# An antibody Fv against Mth938-like domain-containing protein

The target was Mth938-like domain-containing protein, or possibly one domain of it. The site was a largely helical surface, rich in acidic side chains, with a proline and a tyrosine among them.

Target sequence: MIDSYTFGRIVIDGETYTNDVIIFPNRVKDNWWRKEGHILNPEDLKEVSEESPEVLIVGKGANGRLTVPPETRDYIESQGVDLIVEKSDKATETYNEIKDKKKVVAAFHLTC

Starting antibody Fv: VH: QVQLQESGPGLVKPSETLSLTCTVSGFKVLFYGLHWVRQAPGKGLEWLGVIKPFGRTDYNTPFTSRLTISVDTSKNQFSLKLSSVTAADTAVYYCARTYGNGFDHWGQGTLVTVSS VL: EIVLTQSPDFQSVTPKEKVTITCRASQSTSNRLHWYQQKPDQSPKLLIKHASQSASGIPSRFSGSGSGTDFTLTINSLEAEDAATYYCQQNLNNRLTFGQGTKLEIK

Co-folded model of the target and the binder:
Amino acid sequence: MIDSYTFGRIVIDGETYTNDVIIFPNRVKDNWWRKEGHILNPEDLKEVSEESPEVLIVGKGANGRLTVPPETRDYIESQGVDLIVEKSDKATETYNEIKDKKKVVAAFHLTC
Amino acid sequence: QVQLQESGPGLVKPSETLSLTCTVSGFKVLFYGLHWVRQAPGKGLEWLGVIKPFGRTDYNTPFTSRLTISVDTSKNQFSLKLSSVTAADTAVYYCARTYGNGFDHWGQGTLVTVSS
Amino acid sequence: EIVLTQSPDFQSVTPKEKVTITCRASQSTSNRLHWYQQKPDQSPKLLIKHASQSASGIPSRFSGSGSGTDFTLTINSLEAEDAATYYCQQNLNNRLTFGQGTKLEIK
């Protein structure tokens, strides 16, 4: 359950995170680092693929600055994963709506 | 456009290793599930195994001790090695890619005959 | 292992007739069941993905239905070029299996 999100800050099950995160069904990866800060590459999502989720939600940041290139979309979708890409505030709402209905992984950019 | 093509020797002696390469264009080999499937003459399709994105492999149970699938990202190729072959391994060998869990692209196939 | 059993193994058919091929799985595959057409000396070609979705460029006379364990490929108004062997394939957990095949020939 995501309790709240604001620029640079997300609270998940009562725990506060201030770096980018990936939310897995049973854990949170803190300090999610990307090869390119505002470009999502397949290399940044290796752990997501290992989880084999039904849905991947990508929060693009408060201002939508994280870009998901066609190659990265294909990488995820080619594995049979439904990809949802939204600004991080909307992505929070989507996550809370579907997390109990499907196997979901959510990757969040917290700032721009 | 997406293309896959198998290459390798058409004749292999019993007890030796069958070795094939699939050359890929139109996508990066490292980012997709890439499979080997074979078909003995007059028989059905048999899945051999997969190399998953970033190099993890999964092999069909009868082949786990003999099969190696690997990737060469610099050449955009992936390969098959099947050790200790017998006449039962004579087949057309296909490489194929999955997209959305189905095989959306296949190579043309290459016949490998195992004979003395 | 999920075993896929197709029926019939072989069928002699007349052009313009409706043809039905079935695939039964030994365990539920959900909708992770796909159909392929293979003509003599050719690679398999994806016809139907996820039980009922047509692949790109596939004629509308081909349709798929079913879920779980029982699946059907239907060819409405068969054409002579549809003489081929048809395979179902499941990919539920990356342990793929194929049905044994159904060969269609023109009378």
């Amino acid at each position: 359950m995501i309790d709240s999100y604001t620029f640079g800050r997300i609270v998940i099950d009562g725990e506060t995170y201030t770096n980018d995160v990936i939310i897995f069904p049973n854990r949170v990866k803190d300090n999610w680092w990307r090869k390119e800060g505002h470009i999502l590459n397949p290399e940044d999502l290796k752990e997501v693929s290992e989880e084999s989720p039904e849905v991947l939600i990508v929060g693009k940041g408060a201002n939508g600055r994280l870009t998901v290139p066609p190659e990265t979309r294909d990488y995820i979708e080619s594995q049979g994963v439904d990809l949802i890409v939204e600004k991080s505030d909307k992505a929070t709402e989507t996550y809370n709506e579907i997390k109990d209905k499907k196997k979901v992984v959510a990757a969040f950019h917290l700032t721009c | 456009q997406v293309q896959l093509q198998e290459s390798g020797p058409g004749l292999v002696k019993p007890s030796e290793t069958l070795s094939l390469t699939c050359t890929v264009s139109g996508f990066k080999v490292l980012f997709y599930g890439l499979h080997w499937v074979r078909q003995a003459p007059g028989k059905g399709l048999e899945w051999l195994g997969v190399i998953k994105p970033f190099g993890r492999t999964d092999y069909n149970t009868p082949f786990t001790s003999r099969l190696t699938i690997s990737v060469d990202t610099s050449k955009n190729q992936f390969s098959l090695k099947l050790s200790s072959v017998t006449a039962a391994d004579t087949a057309v060998y296909y490489c194929a890619r999955t997209y959305g869990n189905g095989f959306d692209h296949w190579g043309q196939g290459t016949l490998v005959t195992v004979s003395s | 292992e999920i075993v896929l059993t197709q029926s019939p193994d072989f069928q002699s058919v007349t052009p313009k007739e409706k043809v039905t091929i079935t695939c039964r799985a030994s365990q539920s595959t959900s909708n992770r069941l796909h159909w392929y057409q293979q003509k003599p000396d050719q690679s398999p070609k994806l016809l139907i993905k996820h039980a009922s979705q047509s692949a790109s460029g596939i004629p509308s006379r081909f349709s798929g239905s079913g879920s779980g364990t029982d699946f059907t490929l239907t060819i409405n108004s068969l054409e002579a070029e549809d003489a081929a062997t048809y395979y179902c394939q499941q990919n539920l957990n990356n342990r793929l299996t194929f049905g044994q095949g159904t060969k269609l020939e023109i009378k």

All structures and binding outcomes described here were computed, and none was measured. Residues are numbered sequentially along each chain, not by an antibody scheme, and those of the antibody are marked heavy or light. Each candidate was made from, and compared with, the best design up to that point, called the working design.

## CDR-H1 and target E71

The first candidate, heavy F31M, was predicted to impair binding severely. In CDR-H1, the first heavy-chain binding loop, the phenylalanine had rested against target P42, E43, E71 and Y75. With methionine, the antibody could not be placed reliably on the target. A flexible chain was probably a poor replacement for a broad, rigid ring.

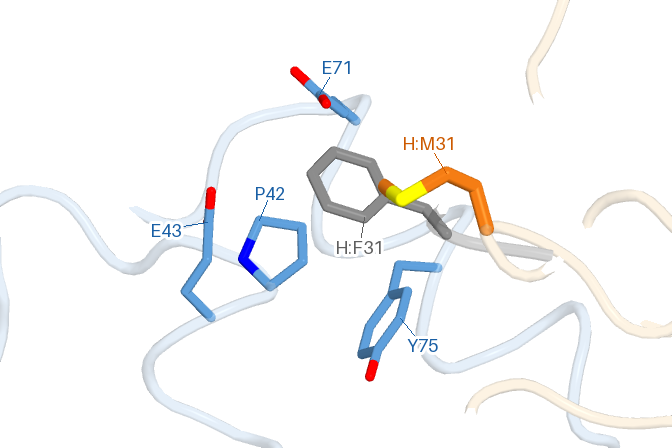
Heavy F31M is shown with the old side chain in gray, the new one in orange, and target P42, E43, E71 and Y75 in blue. Throughout, dashed lines are the polar contacts of just the one model drawn; the text counts only contacts that most of the models share.

With heavy K28H, predicted affinity decreased sharply. The lysine had lain against target E71 and formed a salt bridge with it, whereas the histidine candidate had no dependable pose. Histidine is shorter and mostly uncharged at neutral pH, so it probably lacked both the reach and the charge for that pairing.

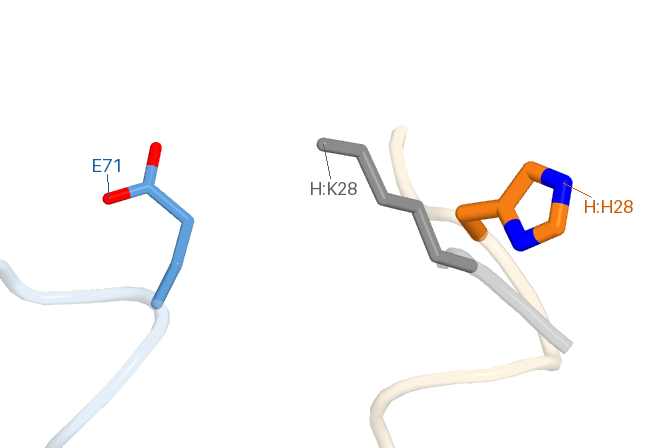
Heavy K28H is shown beside target E71.

## CDR-H3 and the helix around target S78

Heavy Y99T was expected to give a much weaker binder. The tyrosine had hydrogen-bonded to target D74 while lying along D74, E77 and S78. No trustworthy complex emerged with threonine, which also carries a hydroxyl but probably held it too close to the backbone to do the same job.

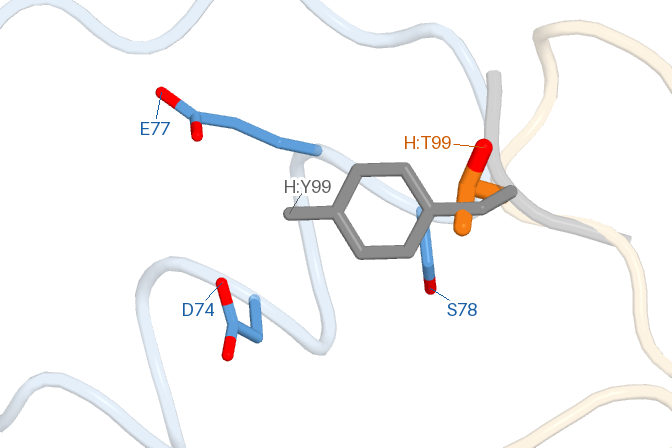
Heavy Y99T is overlaid on the earlier design's pose, with target D74, E77 and S78.

At the next position, heavy G100L made predicted binding far weaker. The glycine had formed a backbone-to-backbone hydrogen bond with target S78, and leucine left the binding mode uncertain. A branched, hydrophobic side chain may have been hard to accommodate beside the polar backbone at the helix end.

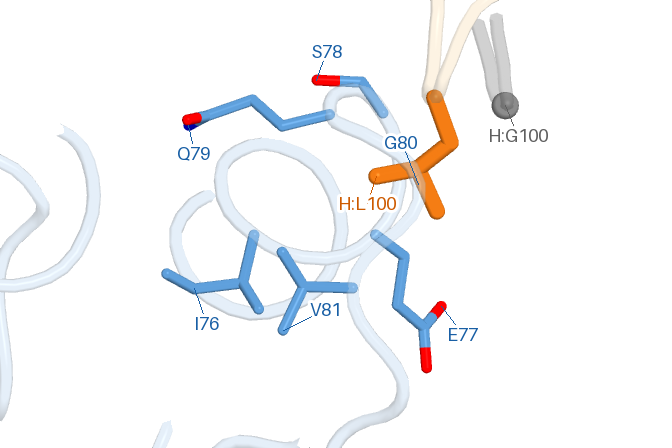
Heavy G100L is overlaid on the earlier design's pose, with target I76 through V81.

Heavy G100N was predicted to improve binding greatly. Asparagine kept the backbone hydrogen bond to target S78 and added contact with target G80, in the loop beyond the helix. Elsewhere, heavy Y32 gained a hydrogen bond to target D74. The contrast with leucine suggested that this spot had room for a side chain but preferred a polar one. This candidate became the working design.

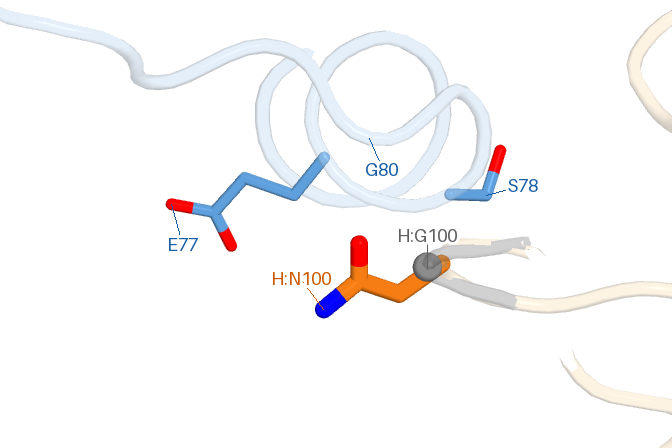
Heavy G100N is shown with target E77, S78 and G80.

## CDR-H3 and CDR-L1

Predicted affinity decreased steeply with heavy Y99F. In the working design, the tyrosine had touched target D74 and S78 and hydrogen-bonded to D74. Phenylalanine removed only the hydroxyl, yet no reliable pose remained, which pointed to that hydrogen bond as an important anchor.

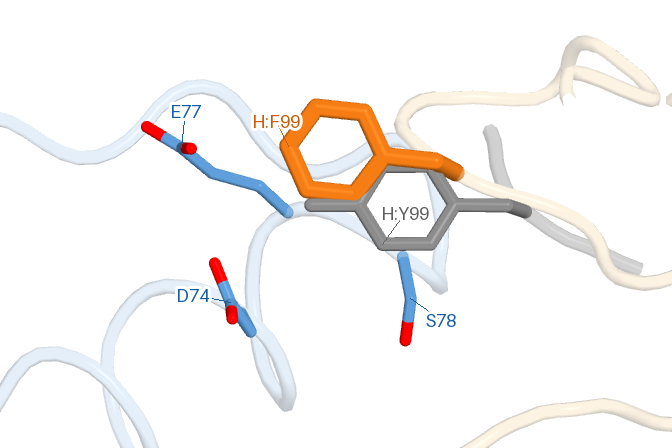
Heavy Y99F is shown with target D74, E77 and S78.

In CDR-L1, light R32G was expected to produce a far weaker binder. The arginine had made no consistent contact with the target, so direct contacts did not explain why the glycine candidate lacked a convincing pose. Lost positive charge or lost support for nearby loops could have contributed.

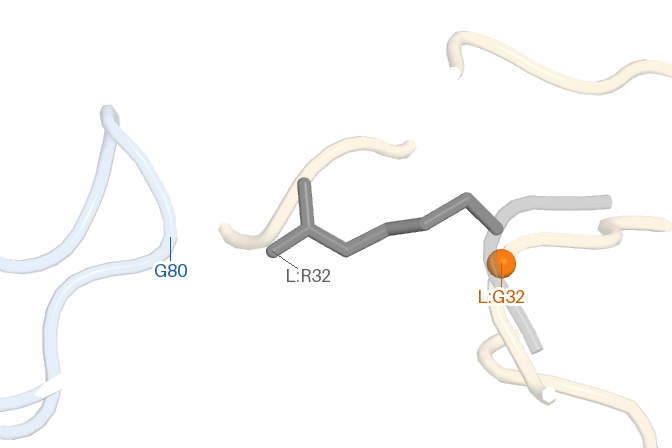
Light R32G is shown with target G80.

Back in CDR-H3, heavy Y99I was predicted to impair binding greatly. The tyrosine's contacts with target D74 and S78 gave way to an ill-defined complex. Isoleucine offered hydrophobic bulk, but apparently this could not replace a flat ring tipped with a hydrogen-bond donor.

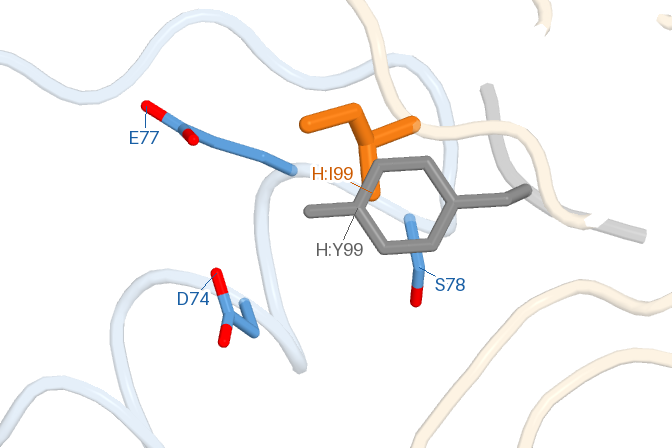
Heavy Y99I is shown beside target D74, E77 and S78.

After the charge reversal light R32E, predicted binding was much weaker. There had been no persistent target contact to lose, yet the antibody's placement became uncertain. Glutamate and glycine both removed a positive charge, consistent with longer-range attraction to the acidic site, although a structural role for the arginine fitted equally well.

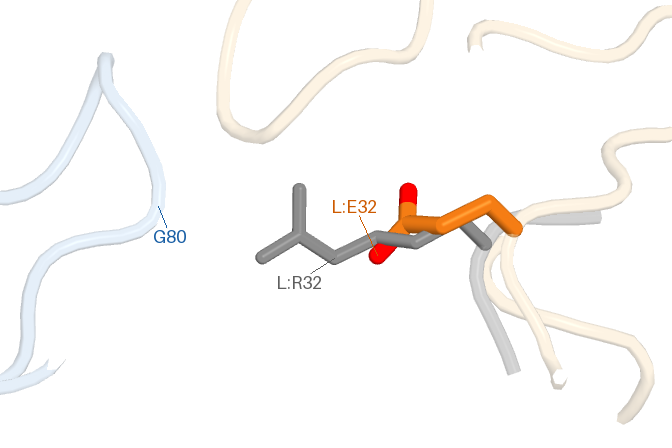
Light R32E is shown with target G80.

Heavy Y99K brought a large decrease in predicted affinity. Lysine might in principle have replaced the hydrogen bond to target D74 with a salt bridge, but no dependable complex was found. Opposite charge alone did not seem to compensate for the ring's shape and its contact with target S78.

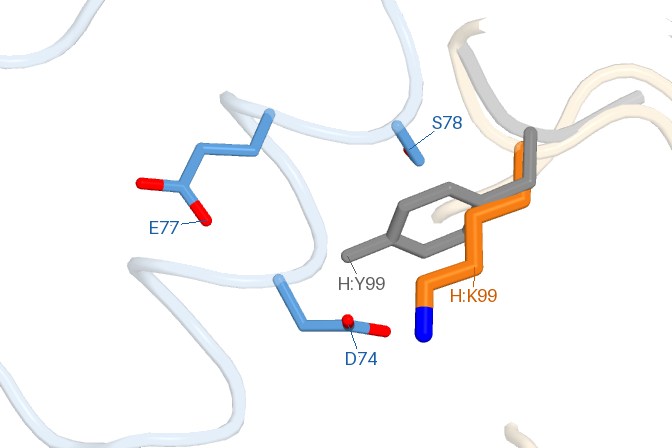
Heavy Y99K is overlaid on the earlier design's pose, with target D74, E77 and S78.

The candidate carrying heavy Y99W was expected to be a much weaker binder. Tryptophan is aromatic and can donate a hydrogen bond, but it gave no settled pose. Its larger ring and differently placed donor probably could not reproduce tyrosine's fit against target D74 and S78.

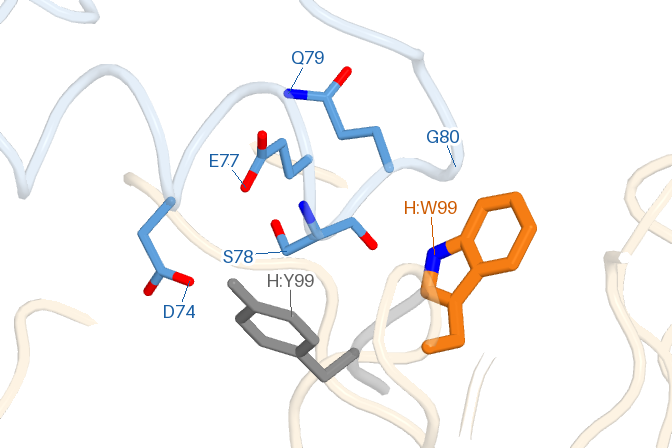
Heavy Y99W is shown with target D74, E77, S78, Q79 and G80.

For heavy Y99V, predicted binding was far weaker, and the complex was poorly defined. Valine has no donor in its side chain for target D74 and was probably too short to cover target S78 as tyrosine had. The working design still carried heavy G100N alone.

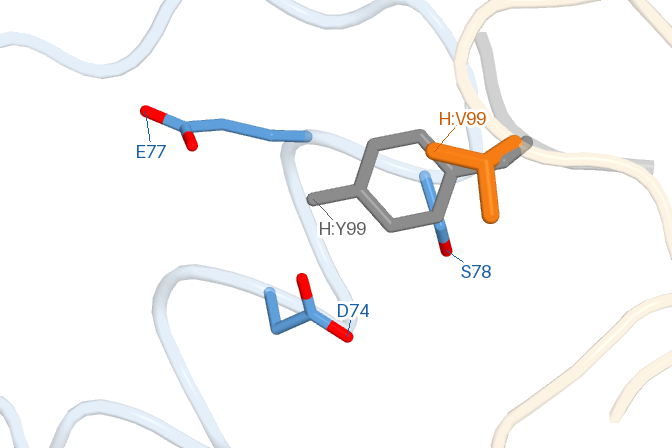
Heavy Y99V is overlaid on the earlier design's pose, with target D74, E77 and S78.

## The patch around target P42, E43 and Y75

Heavy F31Y increased predicted affinity. The ring kept its contacts with target P42, E43, E71 and Y75, and the residue gained a hydrogen bond to E43. Unlike methionine, tyrosine preserved the aromatic surface, and its added hydroxyl plausibly suited the acidic rim of this patch. The substitution joined heavy G100N in the working design.

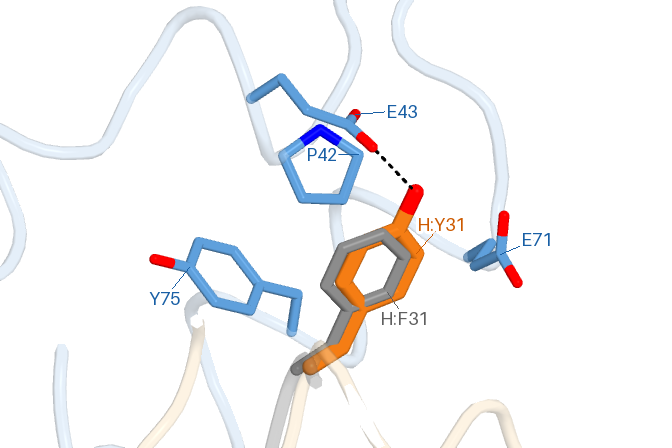
Heavy F31Y is shown with target P42, E43, E71 and Y75.

In CDR-H2, heavy F54I was predicted to impair binding severely. The phenylalanine had sat against target P42, E43, K46 and Y75, sharing much of the patch with heavy Y31. The isoleucine candidate could not be positioned with confidence, suggesting that the ring's reach and flat face mattered beyond its hydrophobicity.

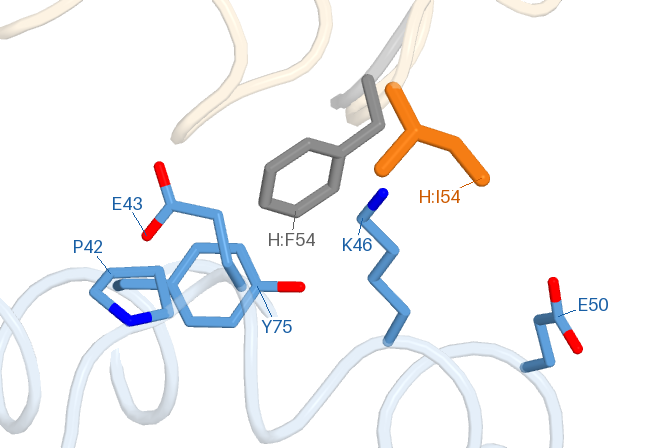
Heavy F54I is overlaid on the earlier design's pose, with target P42, E43, K46, E50 and Y75.

## CDR-H3 and CDR-H1

With heavy Y99L, the antibody was expected to be a far weaker binder. In this working design, tyrosine had lain along target D74, E77 and S78, still hydrogen-bonded to D74. Leucine yielded no reliable arrangement. Like the other replacements here, it lacked the pairing of a ring and a terminal hydroxyl that the position appeared to need.

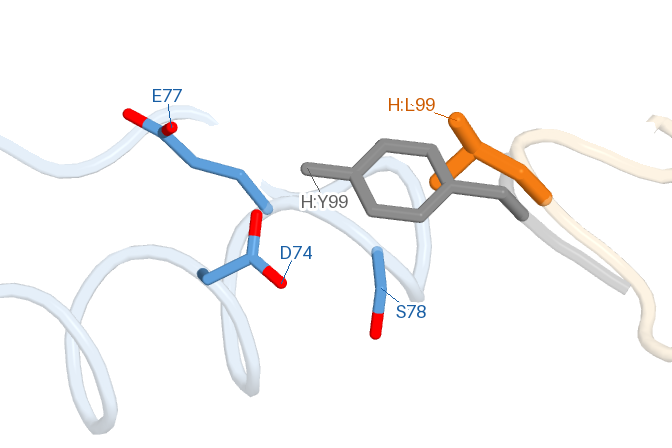
Heavy Y99L is overlaid on the earlier design's pose, with target D74, E77 and S78.

In CDR-H1, heavy G33I made predicted binding stronger. Neither glycine nor isoleucine touched the target consistently, so the contacts did not explain the gain. Isoleucine may have stiffened the loop or filled space within the antibody, steadying heavy Y31 and Y32. The substitution was kept.

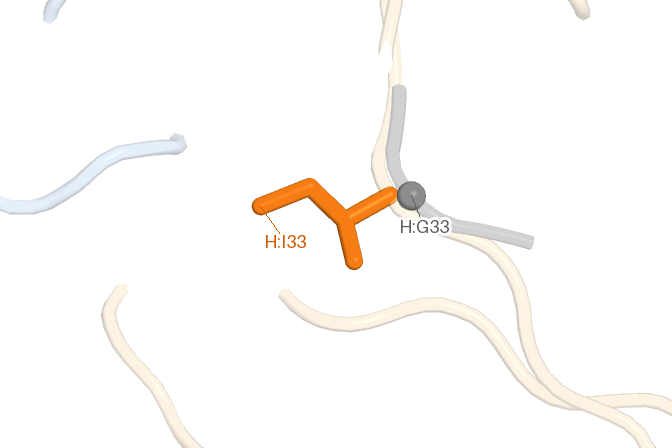
Heavy G33I is shown with no target residue close enough to be drawn.

## The interface as a whole

The best design combined heavy F31Y, G33I and G100N with an unchanged light chain. It was expected to be a much stronger binder than the starting design, and its interface was predicted with confidence.

Final sequences: VH: QVQLQESGPGLVKPSETLSLTCTVSGFKVLYYILHWVRQAPGKGLEWLGVIKPFGRTDYNTPFTSRLTISVDTSKNQFSLKLSSVTAADTAVYYCARTYNNGFDHWGQGTLVTVSS VL: EIVLTQSPDFQSVTPKEKVTITCRASQSTSNRLHWYQQKPDQSPKLLIKHASQSASGIPSRFSGSGSGTDFTLTINSLEAEDAATYYCQQNLNNRLTFGQGTKLEIK

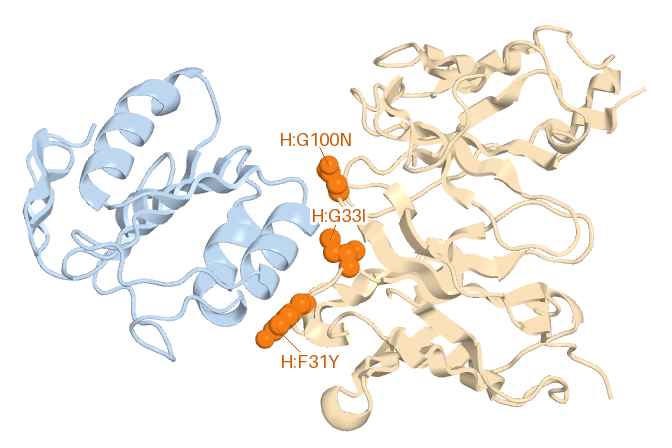
The whole final complex is shown with the target in pale blue, the antibody in pale orange, and side chains that differ from the start as orange spheres.

The predictions favored an interface carried by the heavy chain, with aromatic rings against the helices and hydrogen-bond donors facing the acidic residues. Heavy positions 31 and 54 did best with rings over target P42 and Y75, alongside the contact from heavy P53 to target Y75, and tyrosine at heavy 31 also bonded to target E43. Heavy K28 supplied a long, positive side chain for target E71, while heavy Y32 and Y99 both bonded to target D74. At heavy 100, the preference was for asparagine, which reached target G80 while keeping the backbone bond to S78.

Away from direct contact, the predictions favored isoleucine over glycine at heavy 33 and the retention of arginine at light 32. They disfavored trading interface rings for aliphatic chains, giving up the charge at heavy 28, placing leucine at heavy 100, and every tested replacement of heavy Y99, even phenylalanine.